The binder, a nanobody, covers a helical surface of a YlbF family regulator from Thermoanaerobacteraceae, where polar and charged side chains lie among hydrophobic ones. All structures and binding outcomes here are computed, not measured.

Target sequence: MSLVLAKALELGAALSKCEELREVREAERAMLEDPAARALIEEFQNCRQELEWARLQGMEPTAEQEEAFRSVRERMNANPHIIRFLEVQERFEKVLQQVNQIISHALYGGCGGGCAGCSGCEE

Starting nanobody: QLQLVESGGGLVQAGGSMRLSCAASGSISNYIVGWHRQAPGKQRELVAAIFKDRLKYDDSVKGRFTISRDNTKNTVYLQMNSLKVEDTAVYYCARLDDSSFGSFSYWGQGTQVTVSS

Predicted structure:
Amino acid sequence: MSLVLAKALELGAALSKCEELREVREAERAMLEDPAARALIEEFQNCRQELEWARLQGMEPTAEQEEAFRSVRERMNANPHIIRFLEVQERFEKVLQQVNQIISHALYGGCGGGCAGCSGCEE
Amino acid sequence: QLQLVESGGGLVQAGGSMRLSCAASGSISNYIVGWHRQAPGKQRELVAAIFKDRLKYDDSVKGRFTISRDNTKNTVYLQMNSLKVEDTAVYYCARLDDSSFGSFSYWGQGTQVTVSS
């Protein structure tokens, strides 16, 4: 196993134990245990699938489809379990973004903000 | 998470028929499910899609192919009739997922269909 892969395994272990991921898992469970939240999530998915089906047909969404999507979004924003899940998910995403920034800085930070002048880079 | 497994591919003579199956590990009843194919050196293309009771077919297969599903078995089928050499490809089953991190489809491993003249 290369050193890079060994460190990646260590990173994965650290991520699997981080508080932010634990909060995501707990919030997801609470959301899915709430019947109102489950119904809203199902309705949201159906609205998204209808929009994608229209797109596959080369069609613009109808006004009714757009309103249904807006309505379900509004009601999701009023459900405390859905809002909690979205908040903790955003925090975990920021952890991942920070990890990615560290990796990107190590790879490209010495190249003047781009890949110019580094082996295997182009600008 | 969701797994899709295609089966039913193989070798068939031109003019023949074949049925592909896509077994899903979870629900497909309210999702867009599609069959795609990729011939050597070509881009993957949508062949047929099903959403609830609505169907879409690529013009090249209309009248020859039929997509269907059995929600009790979480399985989508592609019945292929009057096969042509140009139908030779790897066929993939996919379910569109609209998770919060963008449009990401679940894909099967693919099944080879070879039509000989």

Numbering is sequential along each chain, with no antibody scheme. Residues belong to the binder unless called the target's. Each mutant is made from, and compared with, the parent, meaning the best design so far.

## Mutant 1

I32 in CDR1 contacts target Q49, E52, W53 and L56, with a backbone hydrogen bond to that glutamine. What does I32L do?

Result: Predicted binding is about level, and the parent stays. Leucine keeps these contacts, suggesting that either aliphatic shape fits.

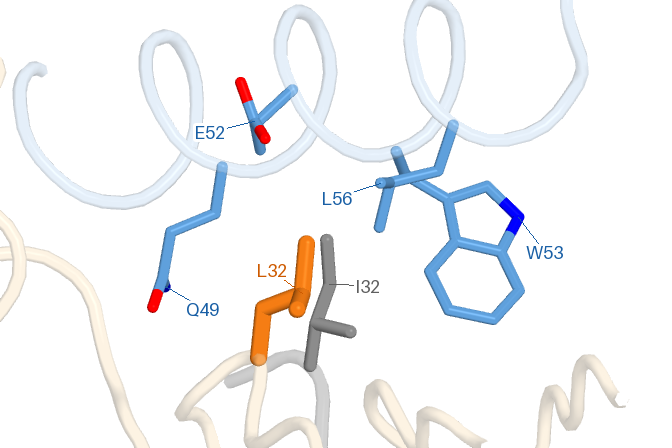
I32L beside target Q49, E52, W53 and L56, with the old side chain gray, the new orange and target residues blue. These views use one predicted model apiece and draw its polar contacts as dashes; the description keeps to bonds found in a majority of the models.

## Mutant 2

What if I32R puts a charge at that same site, while D98E lengthens a CDR3 residue that grazes target Q45 and R48?

Result: A predicted loss. R32 adds a hydrogen bond to target Q49 but leaves target L56, and E98 approaches target E52. Lost hydrophobic contact or repulsion between the acids could be responsible.

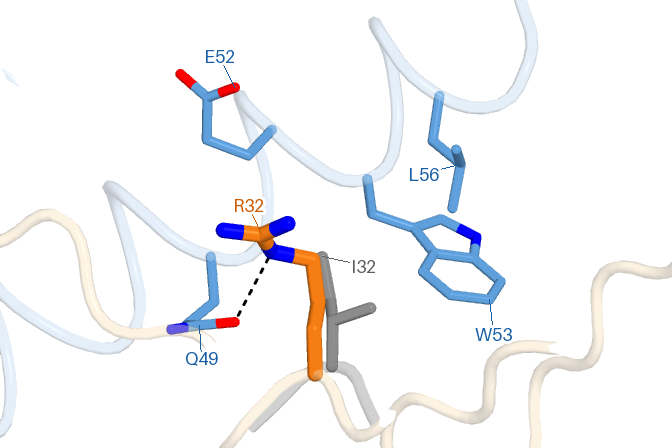
I32R with target Q49, E52, W53 and L56.

## Mutant 3

L55 in CDR2 only brushes target W53, as F101 in CDR3 does target Q89. How do L55F and F101L fare?

Result: The prediction hardly moves. F55 remains peripheral, and L101 finds no lasting partner.

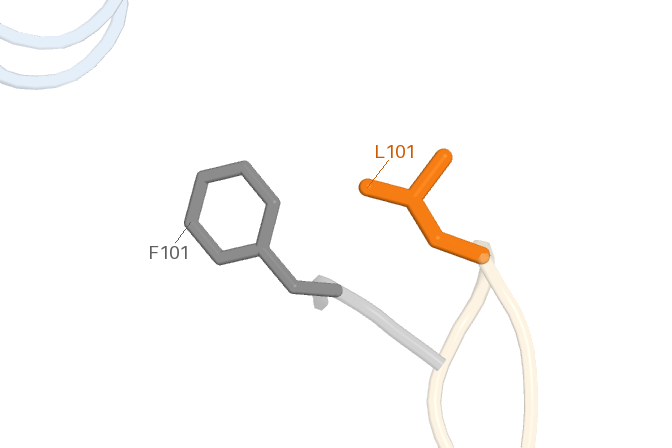
F101L, with the old binder overlaid on the new pose.

## Mutant 4

In CDR3, D97 scarcely reaches target Q49, and S99 makes no consistent contact. What comes of D97A with S99G?

Result: A predicted gain makes this the parent. Neither residue adds contacts, but K56 now meets target Q57 and F101 meets target I82. The effect may be indirect, through loop shape.

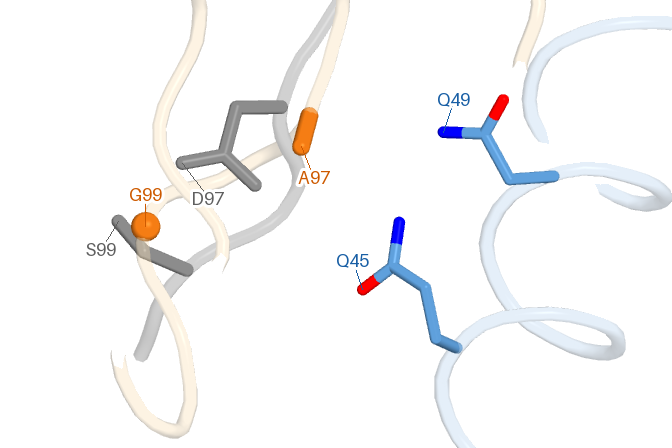
D97A and S99G with target Q45 and Q49.

## Mutant 5

A97 skims target Q49, D98 forms a salt bridge with target R48, and S100 grazes target F44 and Q45. F101 covers a hydrophobic patch of target M31, I41, F44, M76, I82, F85 and L86. What follows from A97D, D98A, S100I and F101L?

Result: The set brings a predicted gain and is carried forward. I100 takes over target M31, I41, F44, M76 and F85, while L101 lies against target F85 and Q89. A98 rests on target R48, which gains a hydrogen bond from S103. Two aliphatic residues may suit the patch better than one ring, though no substitution can be credited alone.

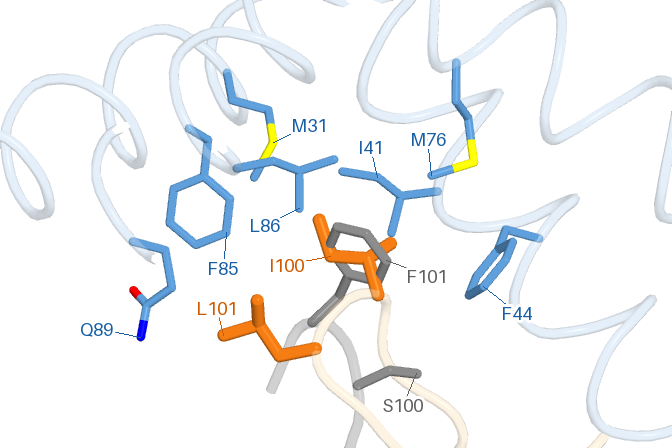
F101L and S100I, the old binder overlaid on the new pose, with target M31, I41, F44, M76, F85, L86 and Q89.

## Mutant 6

N30 brushes target Q49, G99 brushes target F44 and R48, and I100 occupies the patch. K56 lies along target W53, L56 and Q57, hydrogen bonding to the leucine's backbone. How about N30V, K56H, G99D and I100F?

Result: The predicted loss is large. F100 still covers the patch, but H56 bonds to target Q57 instead, I32 leaves target L56, and L96 loses its hold on target Q49 and E52. Added bulk in CDR3 may displace neighboring contacts.

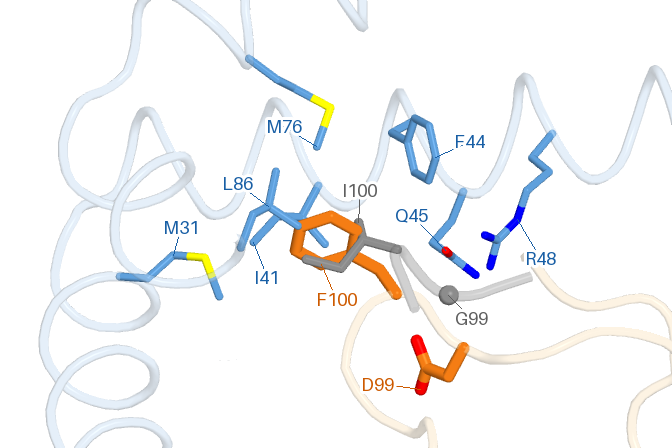
I100F and G99D with target M31, I41, F44, Q45, R48, M76 and L86.

## Mutant 7

L55 sits at the fringe of target W53 and Q57, and A98 rests on target R48. What do L55T and A98V change?

Result: Little, by prediction. V98 keeps the arginine contact and T55 stays marginal, although I100 slips off target I41.

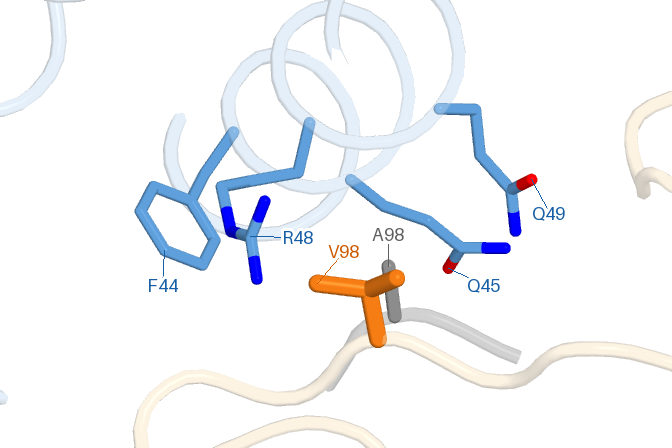
A98V with target F44, Q45, R48 and Q49.

## Mutant 8

What happens when L55K places a charge at that same fringe?

Result: Expected binding holds steady, with no change of parent. Lysine only grazes target W53, and such slight involvement probably explains why this position accepts varied chemistry.

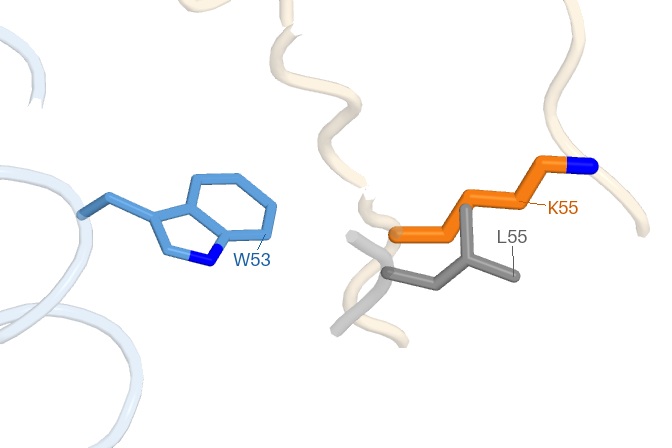
L55K with target W53.

## Mutant 9

L96 in CDR3 touches target E52 and makes a backbone hydrogen bond to target Q49. How does L96F compare?

Result: It gives a predicted gain and becomes the parent. F96 keeps both interactions and also lies against target Q49, plausibly because a flat ring offers more surface. The gain comes despite K52 losing its hydrogen bond to target N46 and I100 leaving target I41 and F44.

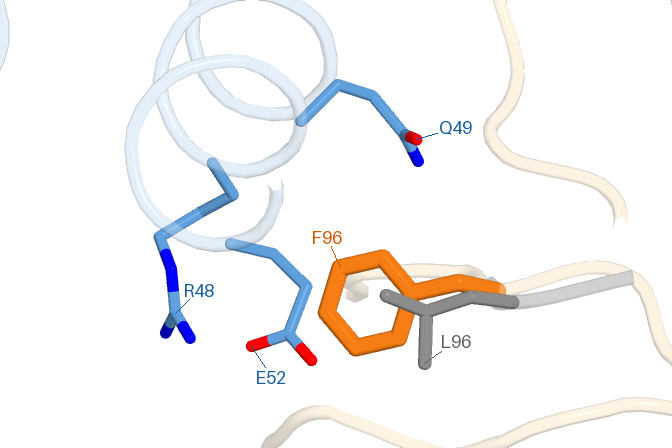
L96F with target R48, Q49 and E52.

## Mutant 10

D97 is just within reach of target Q45 and Q49. What is the effect of D97Y?

Result: It is neutral in the prediction and is not kept. Y97 settles against target Q45 and I100 regains target F44, so added contact need not mean a better design.

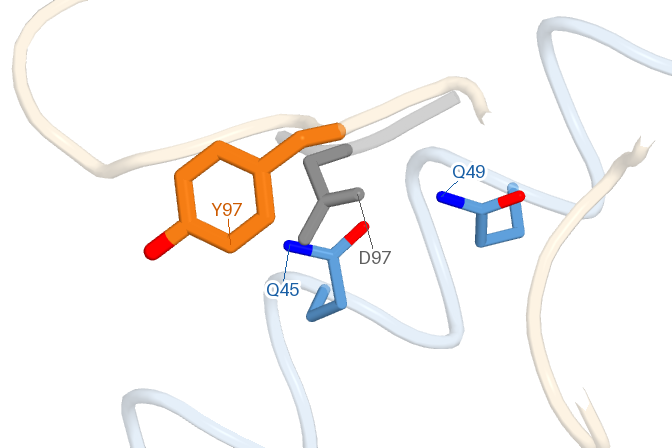
D97Y with target Q45 and Q49.

## Mutant 11

I32 and F96 make backbone hydrogen bonds to target Q49, A98 makes one to target Q45, and K52 pairs with target E50. Where do I32L, K52H, F96Y and A98V lead?

Result: To a large predicted loss. Y96 keeps its contacts, but the backbone bonds at 32 and 98 disappear, and H52 trades the salt bridge for a hydrogen bond to target N46. Since I32L and A98V are tolerated in earlier mutants, K52H is a reasonable suspect, though untested alone.

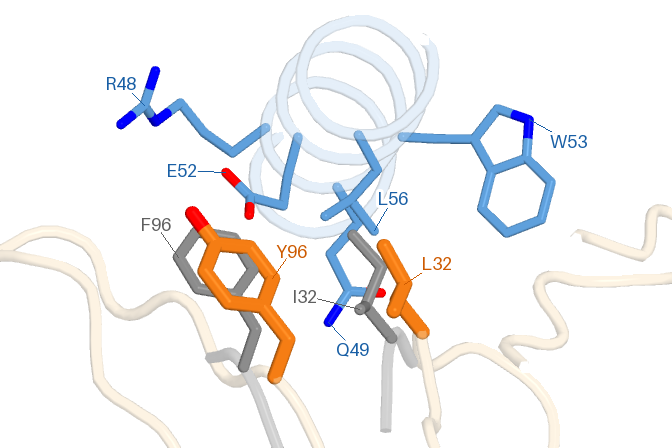
I32L and F96Y with target R48, Q49, E52, W53 and L56.

## Mutant 12

F51 in CDR2 presses against target Q49, E50 and W53, while D97 skims target Q45 and Q49. What do F51V and D97L yield?

Result: A large loss is predicted, with no reliable placement of the binder. Position 97 accepts other side chains, so removing the ring beside target W53 seems the likelier cause.

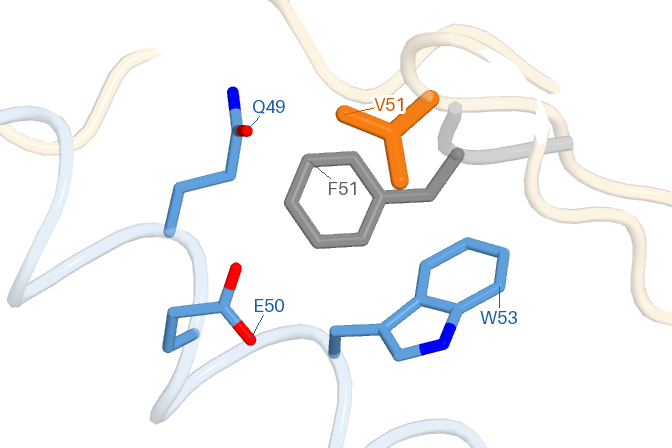
F51V with target Q49, E50 and W53.

## Mutant 13

F96 lies against target Q49 and E52. How does F96R fare beside that glutamate?

Result: A predicted loss. R96 forms a salt bridge with target E52 and retains the backbone bond, but the ring's packing is gone. The charge pair apparently cannot replace it, perhaps because both charges must shed water to meet.

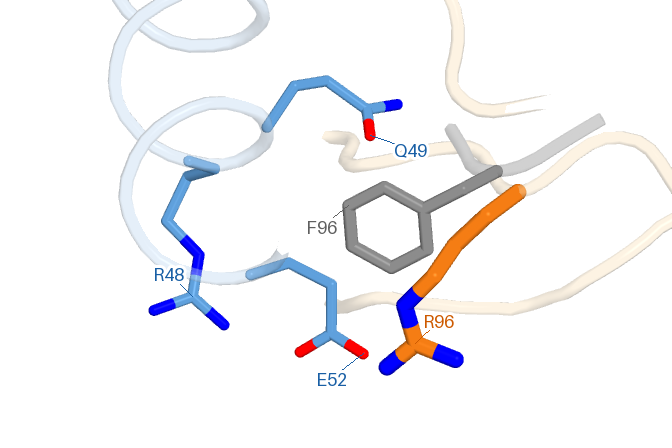
F96R with target R48, Q49 and E52.

## Mutant 14

I32 and A49 both contact target W53, which I50 only brushes, and I100 sits on target M31, M76, F85 and L86. What about I32Q, A49F, I50W and I100F?

Result: The mutant suffers a large predicted loss, and its binding geometry is too uncertain to read. Crowding by three larger rings is possible, but no contacts are available to explain the outcome.

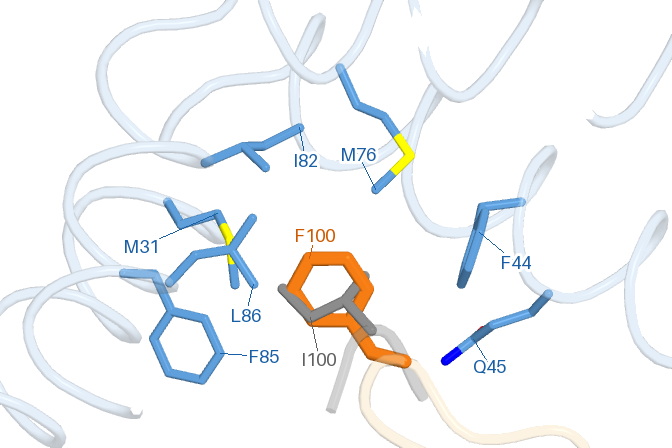
I100F with target M31, F44, Q45, M76, I82, F85 and L86.

## Mutant 15

F51 and K56 lie against target W53, A98 against target R48, and L101 against target F85 and Q89. What do F51R, K56L, A98S and L101F do together?

Result: They produce a predicted loss. R51 forms a salt bridge with target E50 while K52 loses its own, and leucine at 56 cannot make lysine's bond to the target backbone. S98 and F101 preserve the old contacts, which points tentatively to the CDR2 substitutions.

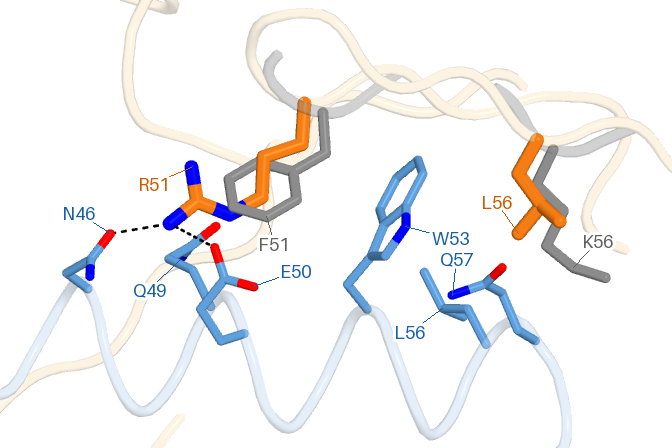
F51R and K56L with target N46, Q49, E50, W53, L56 and Q57.

## Mutant 16

What if F51Y adds a hydroxyl to the ring touching target Q49, E50 and W53?

Result: Modelled binding is essentially unchanged, and F51 stays. Tyrosine keeps the packing and adds a hydrogen bond to target E50, suggesting that the ring is what matters.

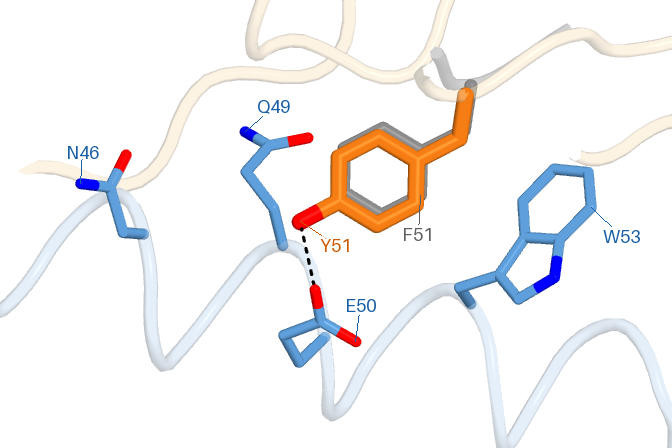
F51Y with target N46, Q49, E50 and W53.

## Mutant 17

K56 spans target W53, L56 and Q57, and D97 skims target Q45 and Q49. L101 touches target F85 and Q89, and S103 hydrogen bonds to target R48. How do K56N, D97R, L101V and S103L turn out?

Result: A large predicted loss follows. N56 retains only target W53, V101 retains only target Q89, and L103 touches target R48 without bonding. F96 and A98 also lose their backbone bonds. The shorter side chains at 56 and 101 may lack the necessary reach.

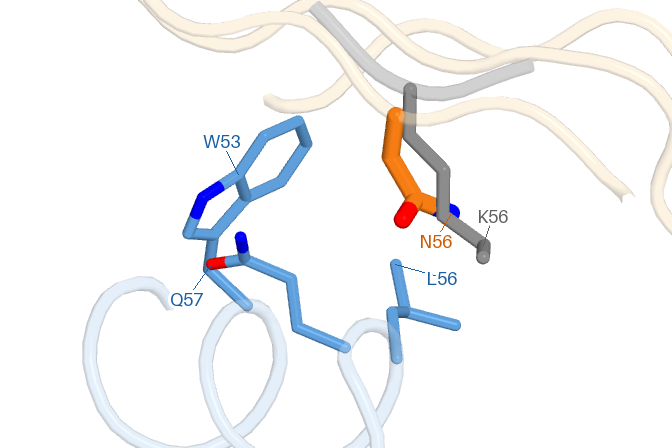
K56N with target W53, L56 and Q57.

## The best design

Mutant 9 is the best overall, with a large predicted gain over the start. It carries L96F, D98A, S99G, S100I and F101L, and its interface is modelled with confidence.

Final sequence: QLQLVESGGGLVQAGGSMRLSCAASGSISNYIVGWHRQAPGKQRELVAAIFKDRLKYDDSVKGRFTISRDNTKNTVYLQMNSLKVEDTAVYYCARFDAGILGSFSYWGQGTQVTVSS

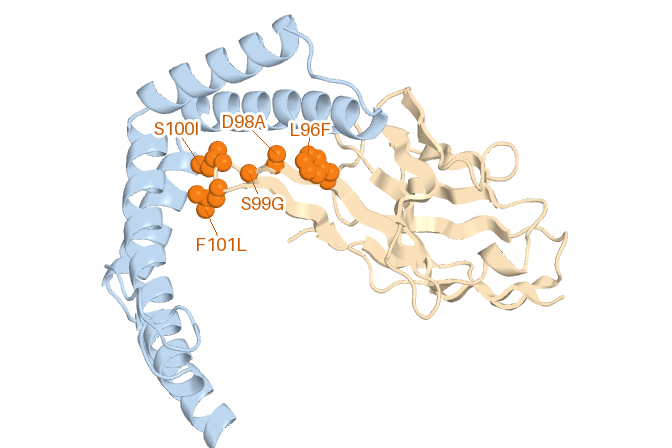
The final complex, with the target pale blue, the binder pale orange and side chains that differ from the start as orange spheres.

## What does this target want?

Around target Q49 and W53, the predictions favor an aliphatic residue at binder position 32, an aromatic ring at 51 and phenylalanine at 96. They also favor keeping K52 and R54 paired with target E50, and K56 reaching the backbone of target L56.

On the hydrophobic patch around target M76 and F85, the preferred combination is I100 and L101, alongside small residues at 98 and 99 and a hydrogen bond from S103 to target R48. Positions 55 and 97 tolerate variety.

The predictions argue against arginine at 96. Less certainly, because these substitutions come in groups, they disfavor polar residues at 32, removing the ring at 51, replacing the lysine at 52 or 56, and phenylalanine at 100.